# Replacements in a nanobody against an anti-sigma factor antagonist

The target was a bacterial anti-sigma factor antagonist.

Target sequence: MLPPLKDPQKTGDIIMDITVNQEGKTITIKVNGDIDENGAEMLKAQFGRLNLTTIKDVIIDFSNVHYIGSSGIGKLLLFYKNIAVNGGSITIVNTQDTVYSLFQELKLNSILTIQRV

Starting nanobody, numbered sequentially rather than by an antibody scheme: QVQLQESGGGLVQAGGSLRLSCAASGNISRFFMMGWYRQAPGKERELVASITNEDVELYADSVKGRFTISRDNAKNTVYLQMNSLKPEDTAVYYCAAVMLSSSSSSGYRPKLYIYWGQGTQVTVSS

A model of the two together, with the target as the first chain:
């Protein structure tokens, strides 16, 4: 059989872009693309470059995220715990309905600050 | 099919401790996360604690510092150590296991499956 249908993502091959802007103790991370297995590893790498002792607020912009898998959610939760241990906070903004409803079903909105579009 | 069996509930005085166990009928490493929920009479079921397949522990604010979740993959069991118990902790405690799977037919959203145990009563007397 030919390979299964492509991953349901809209972007074809995994070319996810992460833009980081830091102003003082606030970091804004914009994710452009789907957070599949490769996207989760890119997020992990980007999170690993941050100095968590100097960051107070992290804003992650999901406006261009249409899919997130378990690897992506796992990396977000790990990052949340690392930020929280350092006294910081994380907010996910511009979350589209499909991703937002997934977080609601997992009850992650009781742990993370998740805002819908 | 996943079967979850809770044990360890009971009656305890305030300030006391209990340890809940949740034994799964299969390999728990396949679940994205497992956790404990509780439901007091007349209230909705609420998340108490959860642990992910990467060992990230999550806690409701009401139990932080008093409860500890852990798992033993070799025994296919998840535990909730409950210390410094308060009367407001009185509830039926349910174990849950969560799987996420890909589905091309769901508009790129992972399919969510939650499996529940039957519950175990915890009663904290003042």
């Amino acid at each position: 059989m030919l390979p299964p249908l492509k991953d349901p993502q809209k972007t074809g091959d995994i070319i996810m872009d992460i833009t980081v802007n830091q102003e003082g103790k606030t970091i804004t991370i914009k994710v452009n693309g789907d957070i599949d297995e490769n996207g989760a590893e890119m997020l992990k790498a980007q999170f690993g470059r941050l100095n968590l002792t100097t960051i107070k607020d992290v804003i992650i912009d999901f406006s261009n995220v249409h899919y997130i898998g378990s690897s992506g959610i796992g990396k977000l939760l790990l990052f949340y715990k690392n930020i929280a241990v350092n006294g910081g906070s994380i907010t996910i903004v511009n979350t589209q309905d499909t991703v937002y409803s997934l977080f609601q079903e997992l009850k992650l909105n009781s742990i993370l600050t998740i805002q819908r579009v | 099919q996943v079967q979850l069996q809770e044990s360890g509930g009971g009656l305890v005085q305030a300030g006391g401790s209990l340890r809940l166990s949740c034994a799964a009928s299969g390999n728990i490493s396949r679940f994205f996360m497992m956790g404990w929920y509780r439901q007091a009479p007349g209230k909705e079921r609420e998340l108490v604690a959860s642990i992910t397949n990467e060992d990230v522990e999550l806690y409701a604010d009401s139990v932080k510092g008093r409860f500890t979740i852990s798992r033993d993959n070799a025994k296919n069991t998840v535990y909730l150590q409950m210390n410094s118990l308060k009367p407001e902790d009185t509830a039926v405690y349910y174990c849950a296991a969560v799987m996420l799977s890909s589905s091309s037919s769901s508009g790129y959203r992972p399919k969510l499956y939650i499996y529940w145990g039957q519950g175990t009563q915890v009663t904290v007397s003042s």

All structures and outcomes here were computed, and none was measured in the laboratory.

## 1. L58Y

L58Y, in CDR2, was predicted to impair binding severely. The leucine had rested against target L77, Y80 and K81, whereas the mutant could not be placed reliably on the target. A bulky aromatic ring may not fit against this helix. The starting design remained the template.

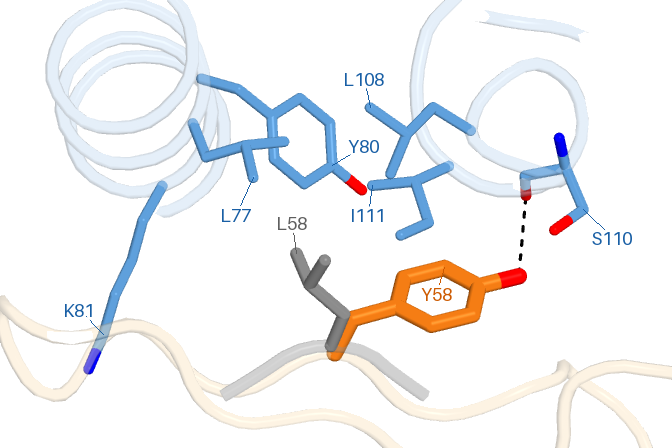
L58Y near target L77, Y80 and K81, with the old side chain gray, the new one orange and target residues blue. Dashes in these pictures mark polar contacts in a single prediction; the text counts only contacts that most of the models share.

## 2. Y108M/R109Y

The CDR3 replacements Y108M/R109Y were predicted to be tolerated, with no clear gain. Either residue at 108 only grazed target Y67. Arginine 109 had formed a salt bridge with target E105 and a hydrogen bond with target S101. Tyrosine instead lay against target Y67 and T98 and hydrogen-bonded to the T98 backbone, perhaps an even exchange. The template was unchanged.

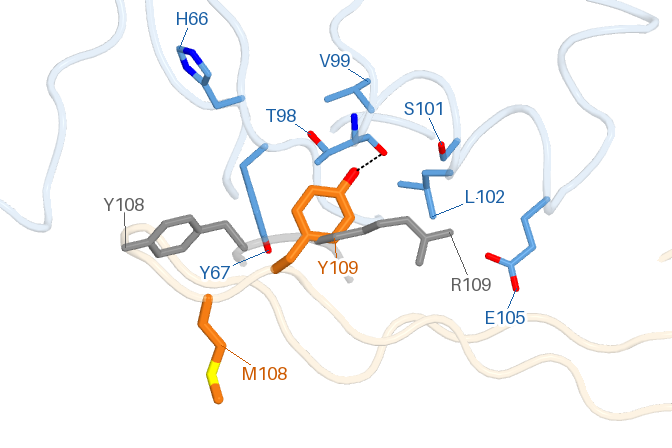
Y108M/R109Y near target Y67, T98, S101 and E105.

## 3. S102V/Y108S/P110Y

With S102V/Y108S/P110Y in CDR3, predicted binding was weaker. V102 gained packing against target L5 and Y67, while S108 stayed peripheral. Y110 kept the proline's contacts with target Y67 and L102 and added packing and a hydrogen bond at target I68. However, binder R109 lost its salt bridge to target E105, possibly because removing the rigid proline reshaped the loop.

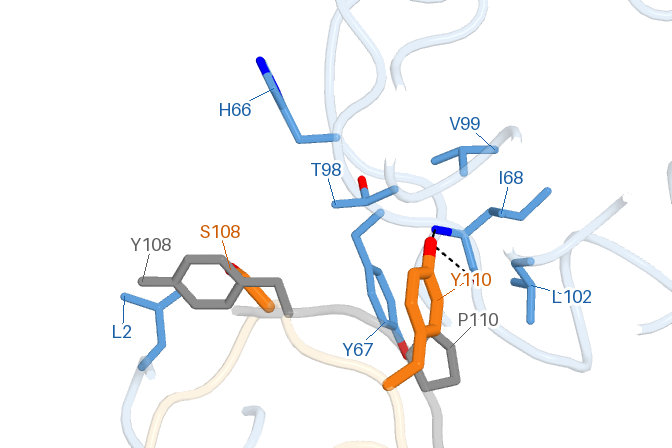
P110Y and Y108S near target Y67, I68 and L102.

## 4. L58D/Y108V

L58D/Y108V was expected to hurt greatly, and no dependable complex emerged. Binder Y108 had made little contact, so the likelier cause was aspartate 58, which put a charge where leucine had covered target L77 and Y80. The replacements were not tested separately.

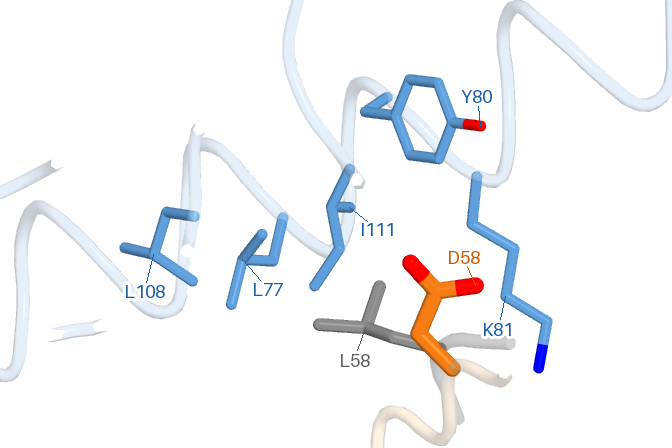
L58D near target L77, Y80 and K81.

## 5. M34I/E54D/S105R

M34I/E54D/S105R was predicted to improve binding, and this mutant became the template. Binder positions 34 (CDR1) and 105 (CDR3) had no consistent target contact before or after. In CDR2, the shorter D54 gave up the glutamate's salt bridge to target K75 and merely brushed target G74. These contacts did not explain the gain, and no single replacement could be credited.

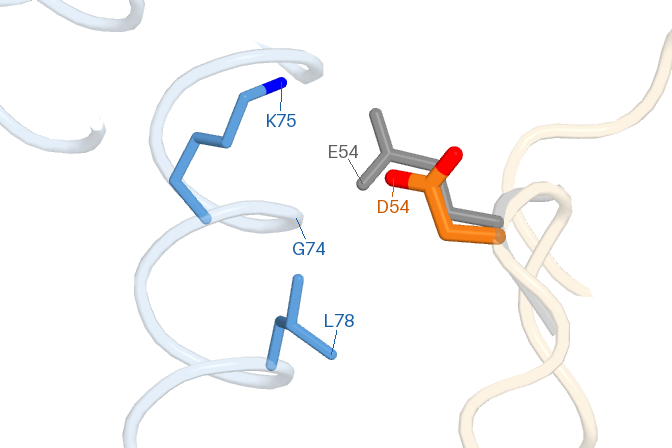
E54D near target G74, K75 and L78.

## 6. L58I/Y108N/R109A

L58I/Y108N/R109A was predicted to be damaging. I58 held on to target L77 and reached target I111, but binder V56 lost contact with target K81. N108 remained marginal. Alanine 109 gave up the arginine's packing on target L102 and its salt bridge to target E105. Changes in either loop could have been responsible.

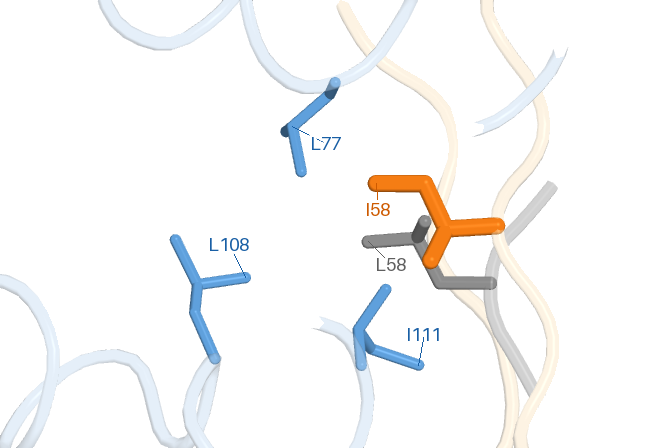
L58I near target L77, L108 and I111.

## 7. V56A

V56A, in CDR2, made predicted binding much weaker. Valine had nestled against target L77, L78 and K81, and alanine no longer reached K81. Binder D54 gained a salt bridge to target K75 and binder L58 gained contact with target I111, without making up the loss. Valine's two methyl groups probably filled space that alanine left empty.

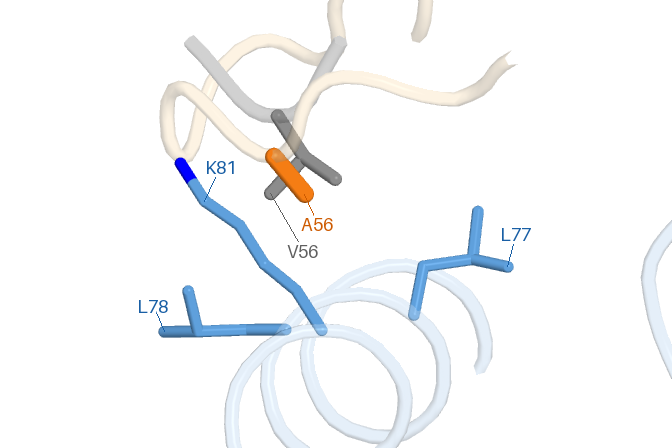
V56A near target L77, L78 and K81.

## 8. M33L/D54E/Y108G

M33L/D54E/Y108G was expected to hurt. E54 restored the salt bridge to target K75, and framework L47 gained contact with target K107. L33 in CDR1 and G108 in CDR3 only skimmed the target, like their predecessors. The contacts left the decline unexplained, although glycine might have loosened CDR3.

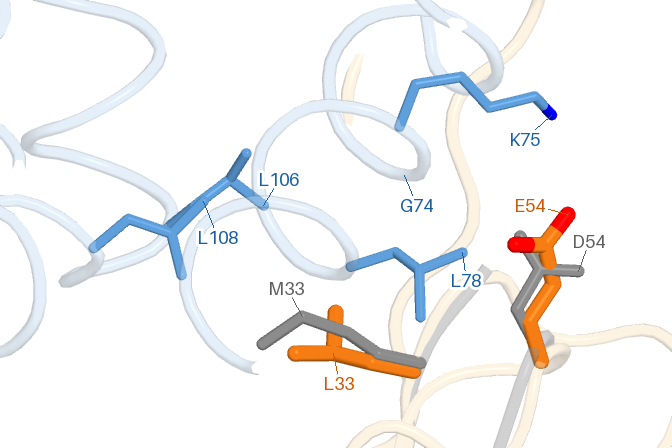
D54E and M33L near target K75, L106 and L108.

## 9. F32Y/V56I

F32Y/V56I was predicted to be very damaging, and the mutant had no credible binding mode. In CDR1, F32 had lain against target S70 and I73, while V56 had sat against target L77, L78 and K81. Each replacement was small, an added hydroxyl or methyl group, so at least one of these sites probably had little room to spare.

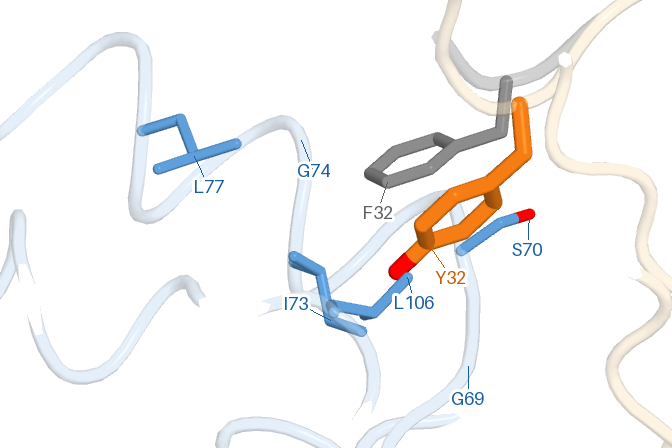
F32Y, laid onto the template's pose, near target S70, I73 and G74.

## 10. L58V/R109K

Predicted binding was weaker for L58V/R109K. V58 retained target L77 and added target I111. K109 preserved the arginine's contacts with target L102 and E105 and added a hydrogen bond to target S101, while binder D54 paired with target K75. Nothing here accounted for the decline, though this mutant shared a beta-branched residue at 58 with mutant 6.

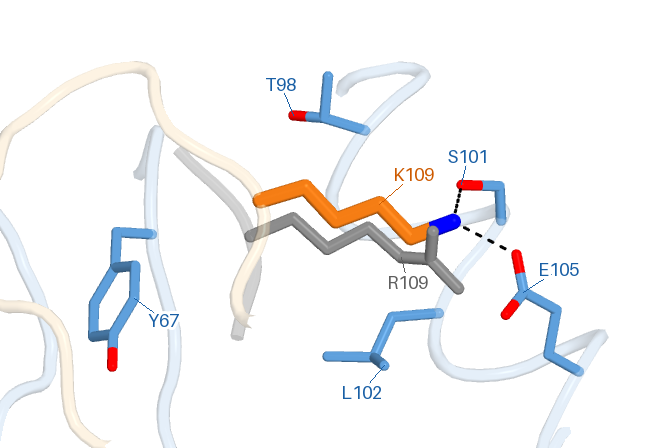
R109K near target S101, L102 and E105.

## 11. L112R

L112R, in CDR3, was predicted to be advantageous and was carried into the template. Leucine had leaned on target L102, E105 and L106, whereas arginine formed a salt bridge with E105. Elsewhere, binder M33 and L47 gained packing on target L108 and K107, respectively, and the backbone of binder L100 hydrogen-bonded to target S70. The benefit may have come from the charge pair, the wider adjustment, or both.

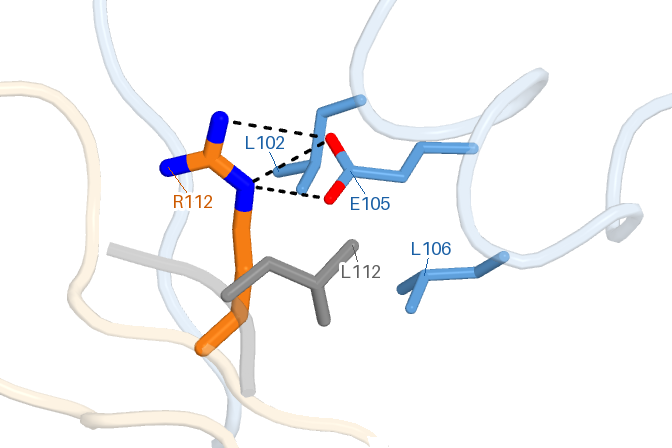
L112R near target L102, E105 and L106.

## 12. L100Q/R112I

L100Q/R112I, in CDR3, gave stronger predicted binding and became the template. Like leucine, Q100 sat against target S70, but it hydrogen-bonded to both that residue's side chain and its backbone, as suits a polar amide. I112 traded the salt bridge with target E105 for packing on target S70 and L102.

The binder also shifted. Its D54 paired with target K75, and its R109 paired with target D34 and lay against target Y67. The packing just gained by binder M33 and L47 disappeared, as did a backbone hydrogen bond between binder S101 and target S70. Neither replacement could be credited alone, but a positive charge at 112 was evidently dispensable.

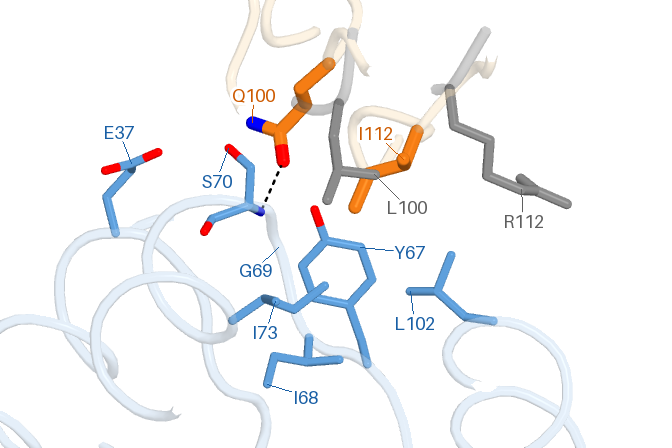
L100Q/R112I near target I68, S70, I73 and L102.

## 13. V56Y

V56Y was predicted to impair binding sharply. Tyrosine touched target L77 and K81 but lost the valine's contact with target L78. Binder D54 parted from target K75, and binder I112 from target S70. The ring probably pushed the binder out of position. Together with V56A, this suggested a site selective for size.

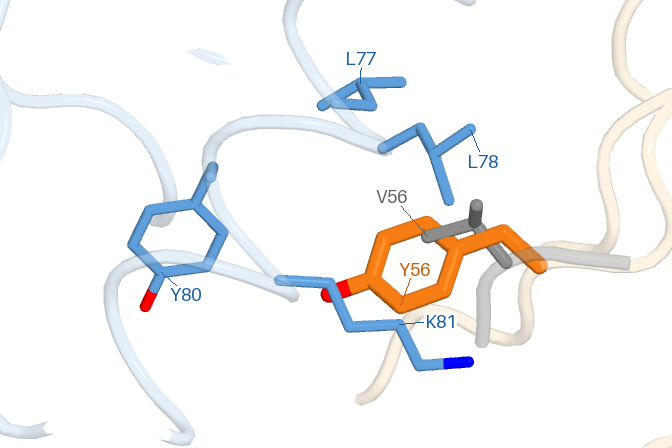
V56Y near target L77, L78 and K81.

## 14. T52W/P110F

T52W/P110F was expected to hurt badly, and no trustworthy pose was found. T52 in CDR2 had only grazed target L77, while the backbone of P110 in CDR3 had hydrogen-bonded to target Y67. Tryptophan may have crowded the interface, or the loop may have needed its proline, which mutant 3 had also lacked.

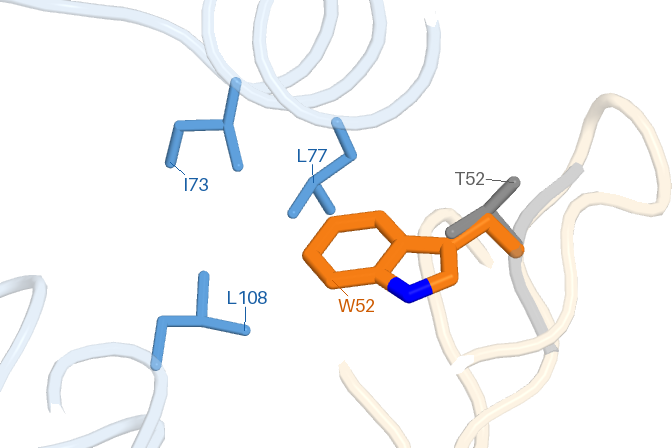
T52W, laid onto the template's pose, near target I73, L77 and L108.

## 15. S106R

S106R left predicted binding essentially unchanged. Neither serine nor arginine at this CDR3 position made a lasting contact, so the added charge apparently found no steady partner. The template kept its serine.

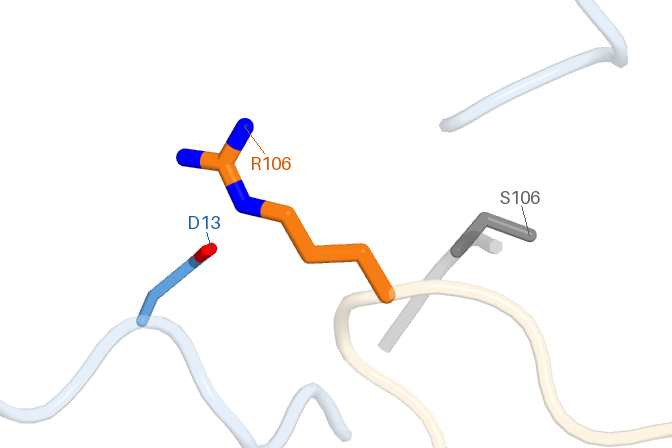
S106R near target D13, with the template laid onto the mutant's pose.

## 16. E57S/Y59P

E57S/Y59P, in CDR2, was predicted to impair binding. Unlike the glutamate, S57 made a backbone hydrogen bond to target K81, while position 59 still only brushed target I111. Binder M33, L47 and L58 gained packing, but D54, V56 and I112 lost their contacts with target K75, L77 and S70, respectively. Proline may have distorted the backbone near V56.

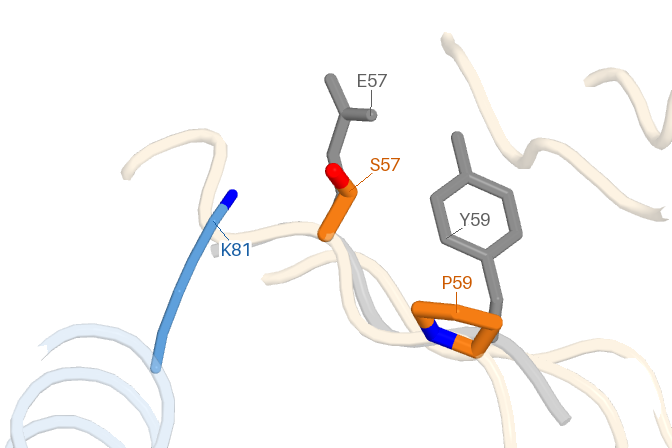
E57S/Y59P near target K81.

## 17. I114F

I114F, in CDR3, was predicted to be damaging. Both side chains rested on target E105 and L106, but binder L58 lost target I111 and binder I112 lost target S70. The larger ring may have tilted the binder, with effects reaching as far as CDR2.

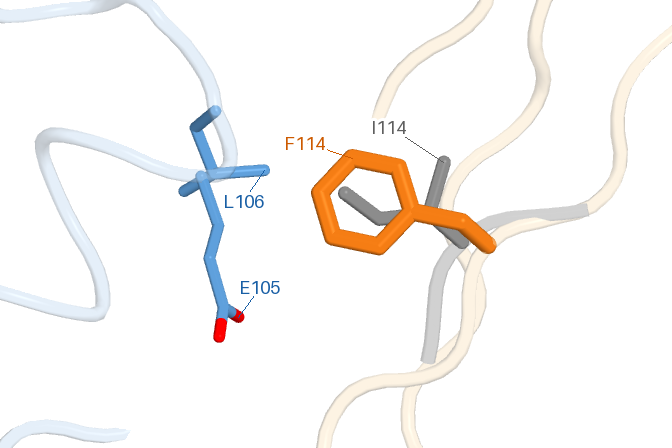
I114F near target E105 and L106.

## 18. F32M/V56L/Q100R

Predicted binding was far weaker for F32M/V56L/Q100R, which yielded no reliable complex. The mutant removed the aromatic ring against target S70 and I73, enlarged the side chain against target L77, L78 and K81, and replaced the amide bonded to S70 with a long, charged group. Any of these could have disrupted the fit.

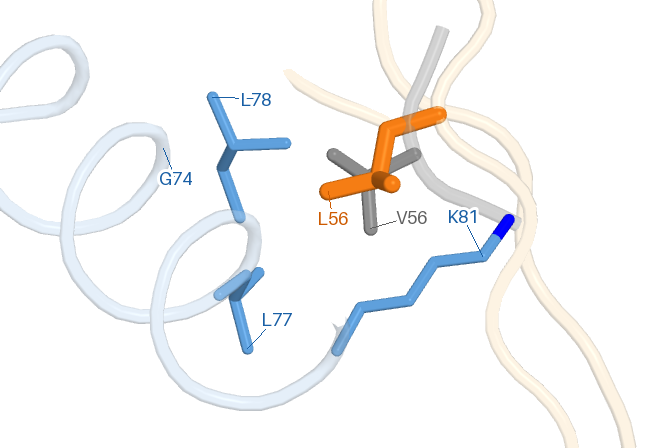
V56L near target G74, L77, L78 and K81.

## The final design

Mutant 12 was the best overall, with much stronger predicted binding than the start and a confidently modelled interface. Its net replacements were M34I/E54D/L100Q/S105R/L112I.

Final sequence: QVQLQESGGGLVQAGGSLRLSCAASGNISRFFMIGWYRQAPGKERELVASITNDDVELYADSVKGRFTISRDNAKNTVYLQMNSLKPEDTAVYYCAAVMQSSSSRSGYRPKIYIYWGQGTQVTVSS

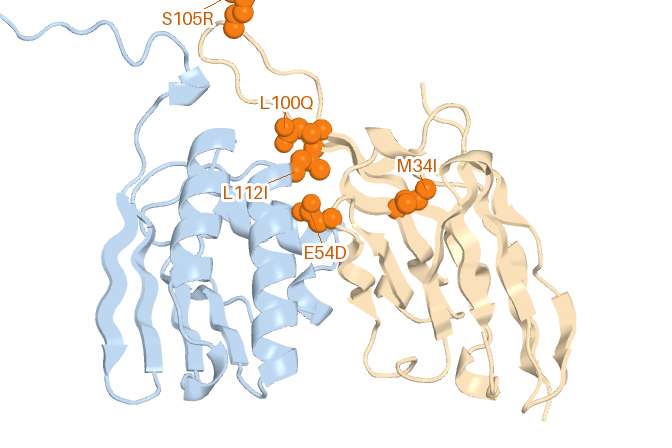
The whole final complex, with the target pale blue, the binder pale orange and side chains that differ from the start as orange spheres.

## What the target wants

The predictions favored closely fitted hydrophobic side chains against the target's helices. The clearest case was binder V56 on target L77, L78 and K81, where both alanine and tyrosine were very damaging. Leucine was favored at binder 58, against target L77 and I111, and isoleucine over phenylalanine at 114, against target E105 and L106. Binder F32 covered target S70 and I73, although it was never replaced alone. Binder Y37 and V98 met target L106, and binder L47 met target I111, but none of these was varied.

Around target S70, the favored combination was a hydrogen-bonding glutamine at binder 100 with isoleucine at 112. Binder P110 and R109 engaged target Y67, and salt bridges joined binder R109 to target D34 and binder D54 to target K75. Salt bridges alone were a poor guide, since the one to K75 also appeared in mutants with weaker predicted binding.

The predictions argued against resizing binder residue 56 and against aromatic rings at 58 or 114. Less certainly, they disfavored a negative charge or beta-branching at 58, tryptophan at 52, proline at 59 and loss of the proline at 110. New contacts often came at the expense of others, so the predictions favored designs that kept CDR2 and CDR3 well seated together.